Designing an antibody against a bacterial DUF4258 domain-containing protein

Our target is a DUF4258 domain-containing protein from bacteria: MFQRRISMEDIRRVLETGEVIEEYPDDTPYPSRLILGWNGTKPLHVVIADNNEDKETIIITAYEPNQNEWESGFKRRKLE

We start from this antibody Fv, with each chain numbered sequentially: VH: QVQLVQSGAELKKPGASVKLSCKASGYTSSFLVISWVKQATGQGLEWIGEILPKFGYTYYNEKFKGRATLTADKSTSTAYMELRSLRSEDSAVYFCARGFDINSLDIWGTGTTVTVSS VL: DIQMTQSPSSLSASVGDRVTITCKASDHIDFVFAWYQQKPGQAPRLLISGTSTLETGVPSRFSGSGTGKDYTLTISSLQPEDFATYYCQQHFIGFVTFGGGTKVEIK

Modelled complex:
Amino acid sequence: MFQRRISMEDIRRVLETGEVIEEYPDDTPYPSRLILGWNGTKPLHVVIADNNEDKETIIITAYEPNQNEWESGFKRRKLE
Amino acid sequence: QVQLVQSGAELKKPGASVKLSCKASGYTSSFLVISWVKQATGQGLEWIGEILPKFGYTYYNEKFKGRATLTADKSTSTAYMELRSLRSEDSAVYFCARGFDINSLDIWGTGTTVTVSS
Amino acid sequence: DIQMTQSPSSLSASVGDRVTITCKASDHIDFVFAWYQQKPGQAPRLLISGTSTLETGVPSRFSGSGTGKDYTLTISSLQPEDFATYYCQQHFIGFVTFGGGTKVEIK
Repeated sequence: MFQRRISMEDIRRVLETGEVIEEYPDDTPYPSRLILGWNGTKPLHVVIADNNEDKETIIITAYEPNQNEWESGFKRRKLE
Repeated sequence: QVQLVQSGAELKKPGASVKLSCKASGYTSSFLVISWVKQATGQGLEWIGEILPKFGYTYYNEKFKGRATLTADKSTSTAYMELRSLRSEDSAVYFCARGFDINSLDIWGTGTTVTVSS
Repeated sequence: DIQMTQSPSSLSASVGDRVTITCKASDHIDFVFAWYQQKPGQAPRLLISGTSTLETGVPSRFSGSGTGKDYTLTISSLQPEDFATYYCQQHFIGFVTFGGGTKVEIK
């Protein structure tokens, strides 16, 4: 079974209505953060960085989290 | 200066496996996307897949599904691509490349030549 | 999946000529288009990202444009160092497609 693509519309929705669940202040060149949102019942994680000088939001990556890595609700990582 | 240093040339027989490495050298910032690209002699570029090293998620071109495995070791800043059940058509140069964001592959390794002789 | 049809597959031109290379996507692209240059024996080099943004160090004779399904790379005045193969690329997370390439030969 092949992975379904995440669309730009999916990402935009997460950025508008999602919840910041992790922050990465040491990321360079800009600090970044992880946002949880939902496409129906499907969880989506989006990583963004903020270029505060230019007031620019940069989309770094996105993925669908799975239960092997994340606890129910997809806000907290499972212990390794 | 940021460089992607790839492992050396490989000579393999059909049916064998190969595992290639791609180490970020001089790179001090996070990078979130490493792609692997195949180029057979005289042919174009073919995307194999990519890995998000920070998060461990992988994506594959359907053509390579079941034969390619992408991994990464964050502690050594090294990404790996393993290709199994090698065939003669897998003879190619294999590049790794970094994406700064979702838009493009801005830094490329020099490639690793894999030769599969029957 | 989106396929990229790049044309022409090869061309010969003189120094000073205007060269145009096209890529047509099989479906509408919501994401960013990029162009790469590859010289023999070398890795590809990113020339243009975001459809039209020149990368640092890329001469201004290179330009990119496009929308929807149709994208172009233009070299306004071909130089001897522009002998190379050029590739278009659609890129998004988990989905990357290259065009078939255009080999540019300098007469």

Every structure here is a prediction, and computation, not measurement, decides whether a change strengthens, weakens or maintains binding.

We begin with heavy S29F and light F92E. Heavy S29, in CDR-H1, only grazes target T28, while light F92, in CDR-L3, rests against target I6 and I11. The design ranks far better and becomes our baseline. Light E92 forms a salt bridge with target R5, and although heavy F29 finds no lasting contact, its neighbor heavy T28 now hydrogen-bonds to target T28. Pairing an acid with that arginine plausibly helps, but we cannot divide the credit.

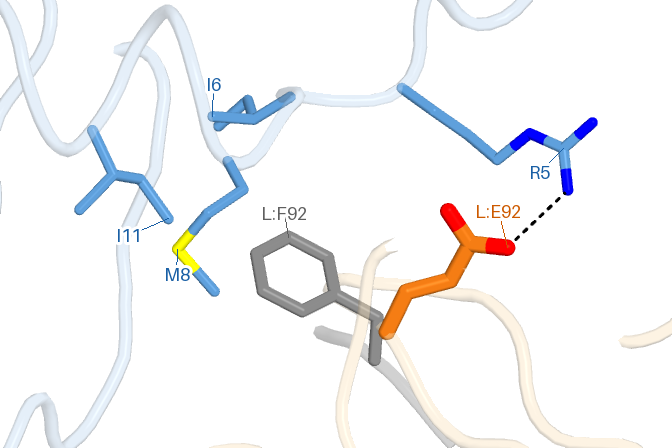
Light F92E beside target R5, I6, M8 and I11, with the old side chain gray, the new one orange and target residues blue. Throughout, dashed lines are the polar contacts of just the one model drawn; the text goes by what most predictions agree on, which may be fewer bonds.

Round two tries heavy L52H+F55Y+D101T and light E92D. In CDR-H2, L52 touches target Y63, and F55 meets target Y63, W70 and R77. Heavy D101, in CDR-H3, lies against target I58, and light E92 holds target R5. This ranks worse. Heavy H52 moves to target T61, Y55 adds target L34 and V47, and T101 keeps the old contact. The shorter light D92 pairs with target R4 instead, so perhaps it matters which arginine is engaged.

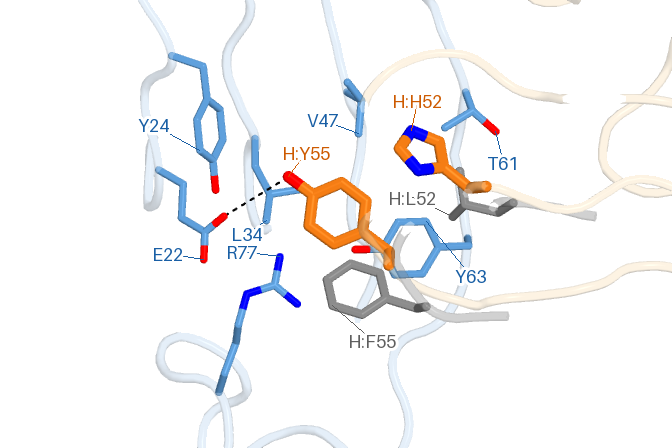
Heavy L52H+F55Y near target Y24, L34, V47, T61, Y63 and R77.

Next come heavy Y27S+F100M and light F31L+I93Y. Heavy Y27 brushes target T28, and heavy F100 covers target P29, Y30, I58 and I60. Light F31, in CDR-L1, contacts target S7, M8 and I11, and light I93 meets target I6, T61 and A62. We expect a much weaker binder. Heavy M100 keeps only target P29, light Y93 only target A62, and light L31 lets go. Losing hydrophobic cover in several places is the likely cost.

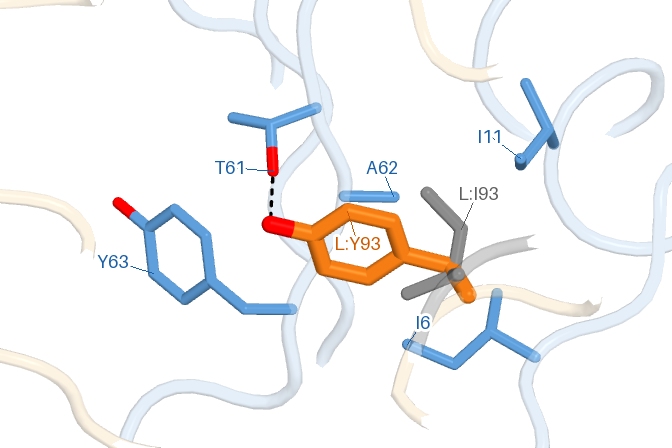
Light I93Y with target I6, I11, T61, A62 and Y63.

Round four enlarges two aromatics with heavy F31Y+F100W. Heavy F31 sits against target Y24 and V47, and F100 against the patch we just saw. The result ranks far worse. Heavy W100 keeps the same partners, while Y31 shifts to target D27. The added hydroxyl may suit the nonpolar site poorly, or the indole may be too bulky.

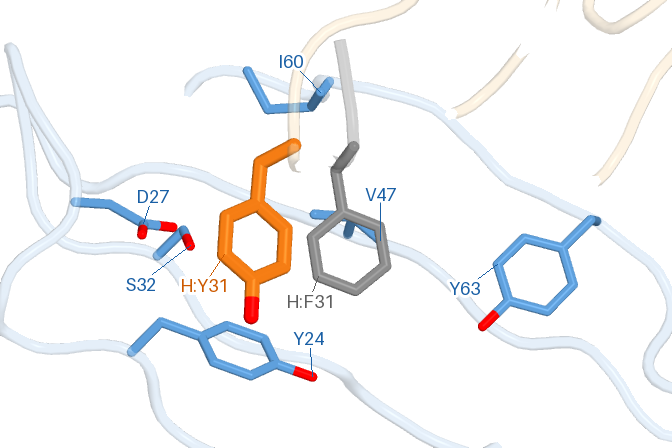
Heavy F31Y near target Y24, D27, S32 and V47.

Now take heavy Y57H, in CDR-H2, where the tyrosine touches target Y63 and E69. This is expected to be a stronger binder, and we carry it forward. The histidine keeps target Y63. Nearby, heavy K54 gains target Y24 and the backbone of heavy F55 bonds to target R77, though heavy L52 and F55 lose target Y63. The smaller ring may let the loop settle more comfortably.

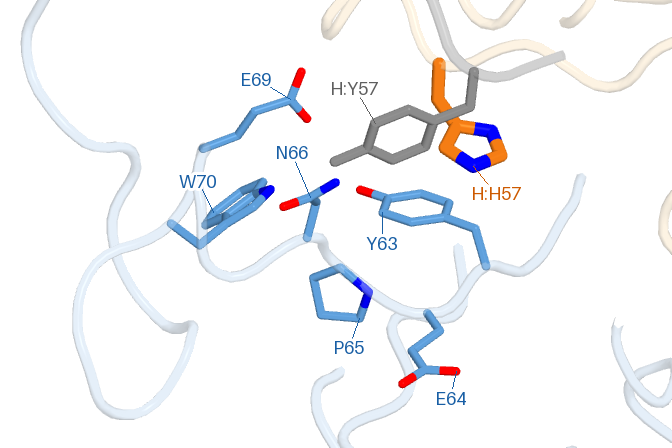
Heavy Y57H with target Y63, P65, E69 and W70.

Round six is heavy D101F+I102L. Heavy D101 touches target I58, while I102 lies against target I59 and shares a backbone hydrogen bond with it. The pair ranks worse. Heavy L102 preserves that bond, but neither new side chain settles firmly on the target strand, and light E92 loses its salt bridge. Either loss could explain the drop.

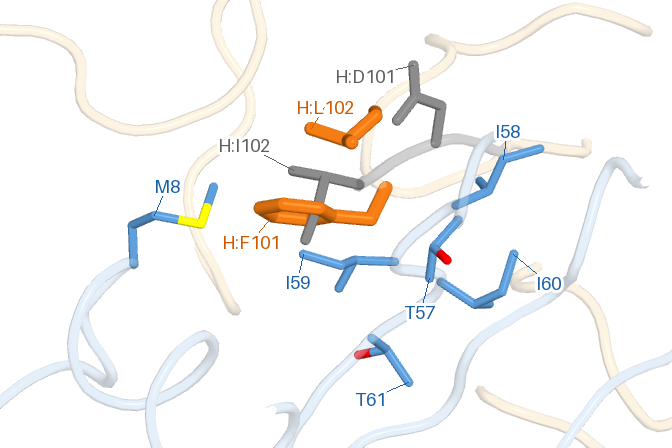
Heavy D101F+I102L along target I58, I59, I60 and T61.

Round seven combines heavy Y27D+D101F+I102L with light H91G. Heavy Y27 skims target T28 and P29, heavy D101 and I102 meet target I58 and I59 as before, and light H91 has no regular partner. The combination ranks better, and all four substitutions join the baseline. Heavy D27 now rests on target T28 and P29, and heavy F29 gains a backbone bond to target T28. Heavy F101 contacts target I58, while L102 reaches target M8 and bonds to the backbone of target I59 and I60. So the CDR-H3 pair depends on its company: the smaller residues at heavy 27, light 91 or both may give the loops room to fit.

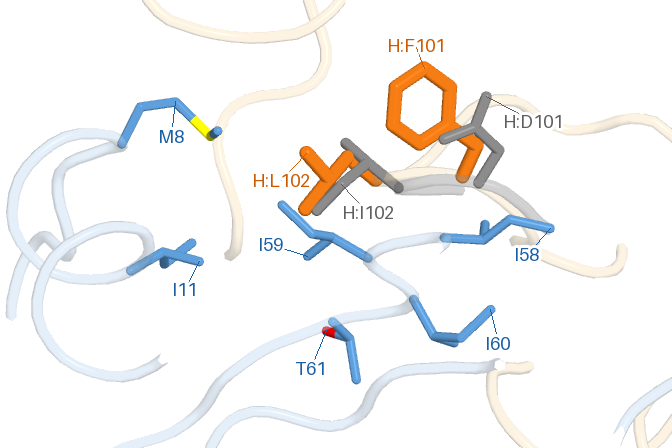
Heavy D101F+I102L with target M8, I58, I59 and I60.

We move to heavy L32F+F101D and light E92G+F95S. Heavy L32 is at the fringe of target I60, heavy F101 touches target I58, light E92 pairs with target R5, and light F95 lies against target Q3 and R5. A much weaker binder is predicted. The heavy substitutions keep similar contacts, but light G92 has none and light S95 loses target Q3. Weakening the hold on the target's N-terminal segment probably contributes.

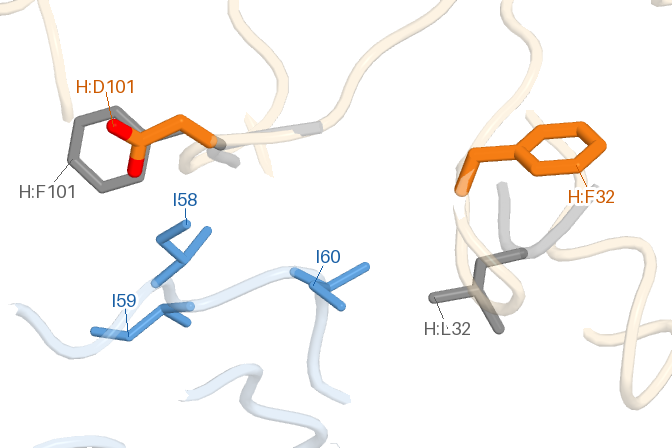
Heavy L32F+F101D beside target I58, I59 and I60.

Round nine brings heavy T28Y+F29L+F55L and light F95R. Heavy T28 hydrogen-bonds to target D27 and T28, and heavy F29 spreads over target D27 through Y30, plus S32 and A49. Heavy F55 covers target Y24, L34, V47 and Y63, and light F95 meets target Q3 and R5. The variant ranks worse. Heavy Y28 loses the bonds, both leucines cover less surface, and light R95 puts a positive charge beside target R5. Any of these could hurt.

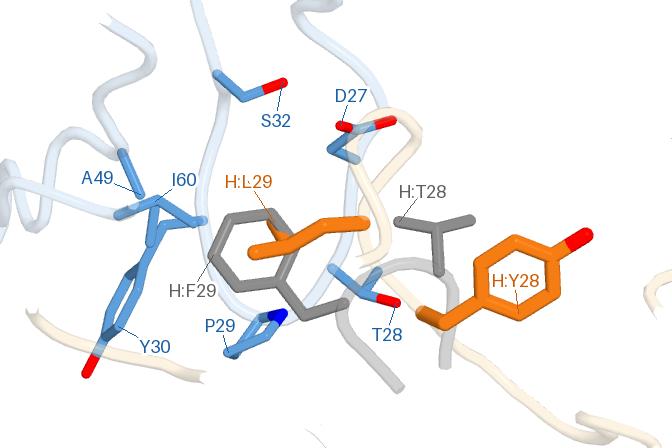
Heavy T28Y+F29L with target D27, T28, P29, Y30, S32 and A49.

Consider now heavy F29W+Y59T and light G94T+F95Y. Heavy F29 occupies the site just described, and heavy Y59 touches target Q3 and Y63 and bonds to the backbone of target A62. Light G94 bonds to target Q3 through its backbone, next to light F95. Here we expect a weaker binder. Heavy W29 reaches target I58 and I60, but heavy F100 loses target Y30 and I60, suggesting competition for space. The other three substitutions all surrender target Q3.

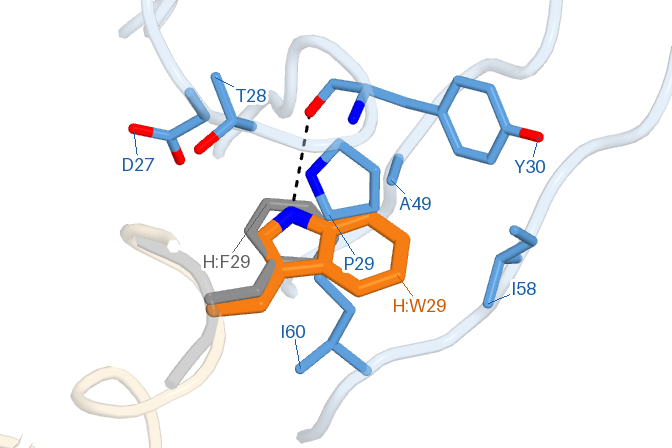
Heavy F29W among target T28, P29, Y30, A49, I58 and I60.

Round eleven, heavy F101G, removes the ring that touches target I58. The design ranks about the same, so the baseline stays. Glycine only skims target I58 through I60, while heavy F29 picks up target I60. Apparently this ring is dispensable.

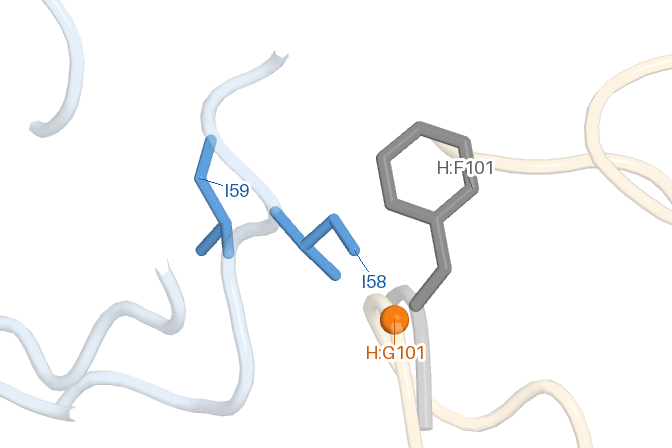
Heavy F101G next to target I58 and I59.

Then we have light E92W, replacing the partner of target R5. It ranks far worse. The tryptophan contacts target M8, I11, I59 and T61 and bonds to the backbone of target I6, yet the salt bridge is gone, as is the backbone bond from heavy F29 to target T28. This single substitution is our clearest hint that charge pairing is worth more here than extra hydrophobic surface, though the bulk may also disturb the fit.

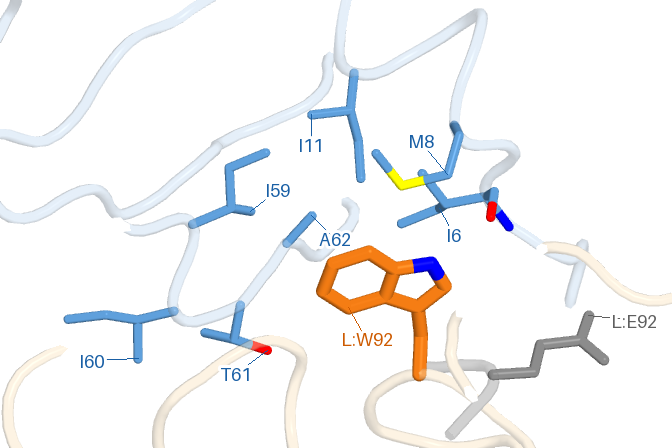
Light E92W with target I6, M8, I11, I59 and T61.

Round thirteen is heavy T28K+L52Q. The threonine bonds to target D27 and T28, and the leucine lies against target T61 and Y63. The expectation is weaker binding. Heavy Q52 gains a hydrogen bond to target T61 but loses Y63, and heavy K28 makes no salt bridge with target D27. Threonine's short hydroxyl side chain seems better placed for this loop.

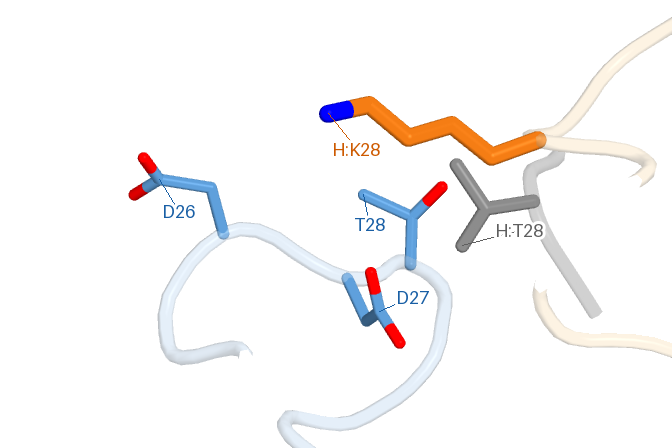
Heavy T28K near target D26, D27 and T28.

Next are heavy K54L+F101D+N103P and light F33L. Heavy K54 touches target Y24, forms a salt bridge with target D27 and bonds through its backbone to target R77. Heavy F101 meets target I58, while heavy N103 and light F33 make no consistent contact. This set ranks worse. Heavy D101 keeps its partner, but L54 merely grazes target Y24. The missing salt bridge is a reasonable suspect, though proline could also strain CDR-H3.

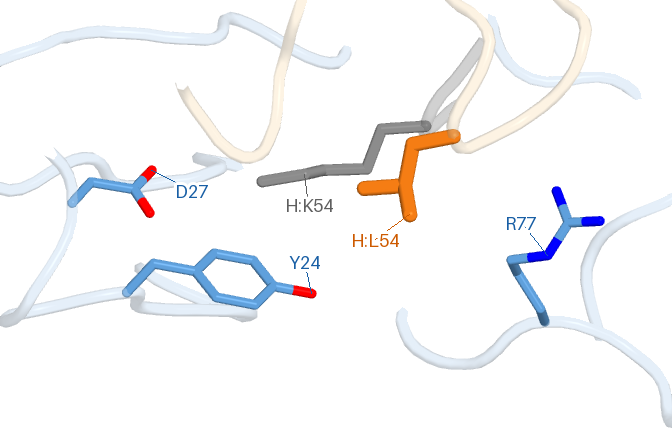
Heavy K54L with target Y24, D27 and R77.

In round fifteen, heavy E50T+F101L replaces a glutamate at the edge of target T61 and the ring on target I58. We get a design that ranks worse. Heavy T50 is out of contact, L101 makes a backbone bond to target I60, and heavy Y59 and Y60 lose target Q3. Since glycine is tolerated at heavy 101, E50 may have a supporting role, but the contacts do not settle it.

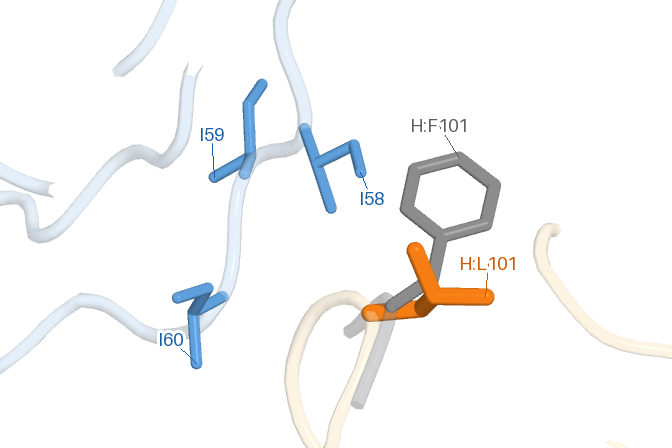
Heavy F101L along target I58, I59 and I60.

We turn to heavy D27Y+F29Q+K54L and light E92Y. Heavy D27 and F29 lie on the target loop around P29, while heavy K54 and light E92 pair with target D27 and R5. This is expected to be a much weaker binder. The antibody shifts position, heavy Y27 and Q29 largely leave the loop, and both salt bridges vanish. Light Y92 finds new backbone bonds to target I6 and M8, which seemingly cannot compensate.

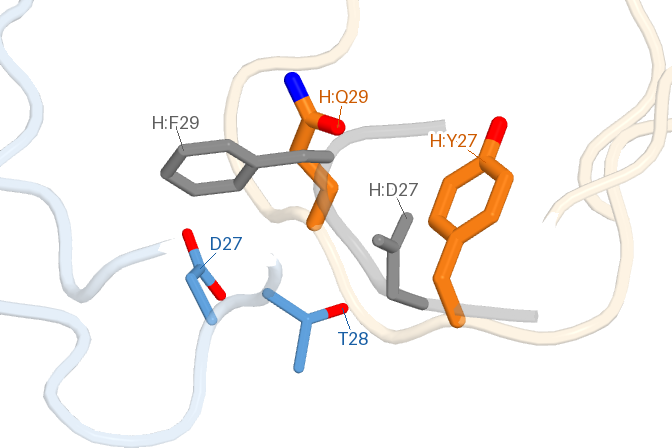
Heavy D27Y+F29Q near target D27 and T28, with the old binder overlaid on the new pose.

Round seventeen is heavy D27L+G56R. The aspartate rests on target T28 and P29, and the glycine just brushes target E69. Again the ranking is worse. Neither new residue holds a contact, and heavy T28 loses its bond to target D27. The aspartate may help shape CDR-H1, or the glycine may permit the CDR-H2 turn.

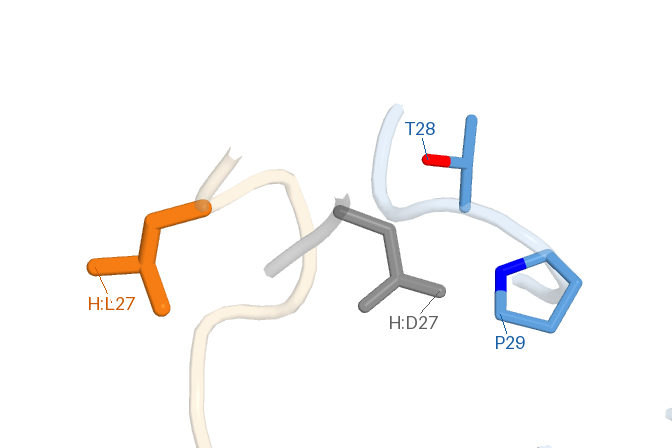
Heavy D27L beside target T28 and P29.

Now take heavy L52W and light F31G. The leucine contacts target T61 and Y63, and the phenylalanine covers target I6, S7, M8 and I11. This pair ranks far worse. Heavy W52 meets target I60 and T61, light G31 touches nothing reliably, and the antibody sits differently. Added bulk at one site and a missing ring at the other could each unseat it.

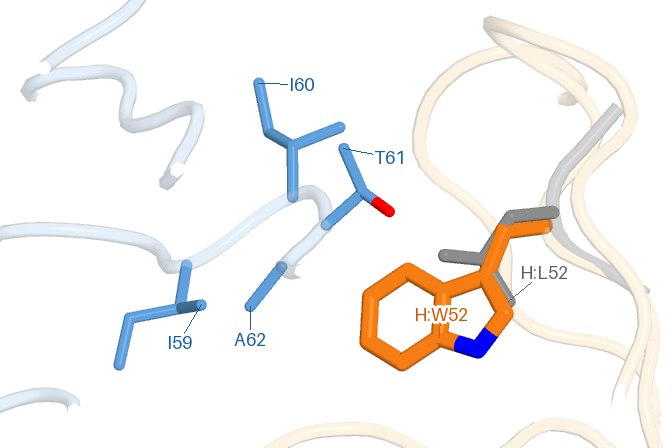
Heavy L52W with target I59, I60, T61 and A62, the old binder overlaid on the new pose.

The best design is therefore the one from round seven, carrying heavy Y27D+S29F+Y57H+D101F+I102L and light H91G+F92E. It ranks far better than the start, with a confidently predicted interface: VH: QVQLVQSGAELKKPGASVKLSCKASGDTFSFLVISWVKQATGQGLEWIGEILPKFGHTYYNEKFKGRATLTADKSTSTAYMELRSLRSEDSAVYFCARGFFLNSLDIWGTGTTVTVSS VL: DIQMTQSPSSLSASVGDRVTITCKASDHIDFVFAWYQQKPGQAPRLLISGTSTLETGVPSRFSGSGTGKDYTLTISSLQPEDFATYYCQQGEIGFVTFGGGTKVEIK

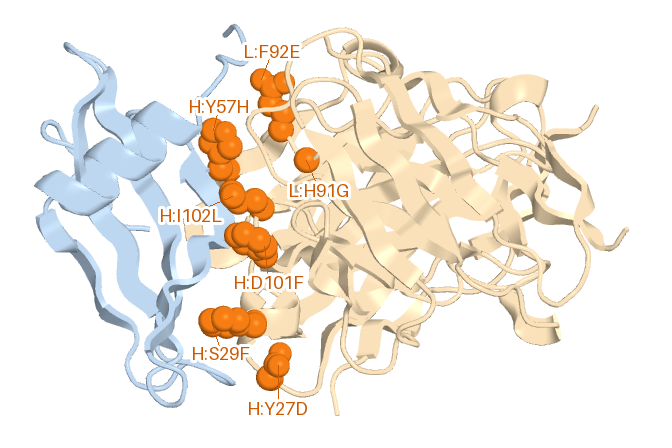
The final complex, with the target pale blue, the binder pale orange and side chains that differ from the start as orange spheres.

So what does this target want? The predictions favor glutamate at light 92 facing target R5 and lysine at heavy 54 facing target D27. They favor a compact, hydrogen-bonding threonine at heavy 28, flanked by D27 and F29, against the target's D27 to Y30 loop. Phenylalanines at heavy 55 and 100 and light 31 and 95 cover the surrounding surface, heavy 57 prefers histidine to tyrosine, and heavy L102 pairs backbone to backbone with target I59 and I60. Heavy 101 can do without its ring.

The predictions argue against trading the salt bridges for hydrophobic bulk, placing a positive charge beside target R5, releasing target Q3, and shrinking or enlarging those well-seated rings. Most of this evidence comes from combined substitutions, so the firmest preferences are the two isolated ones: histidine over tyrosine at heavy 57, and glutamate over tryptophan at light 92.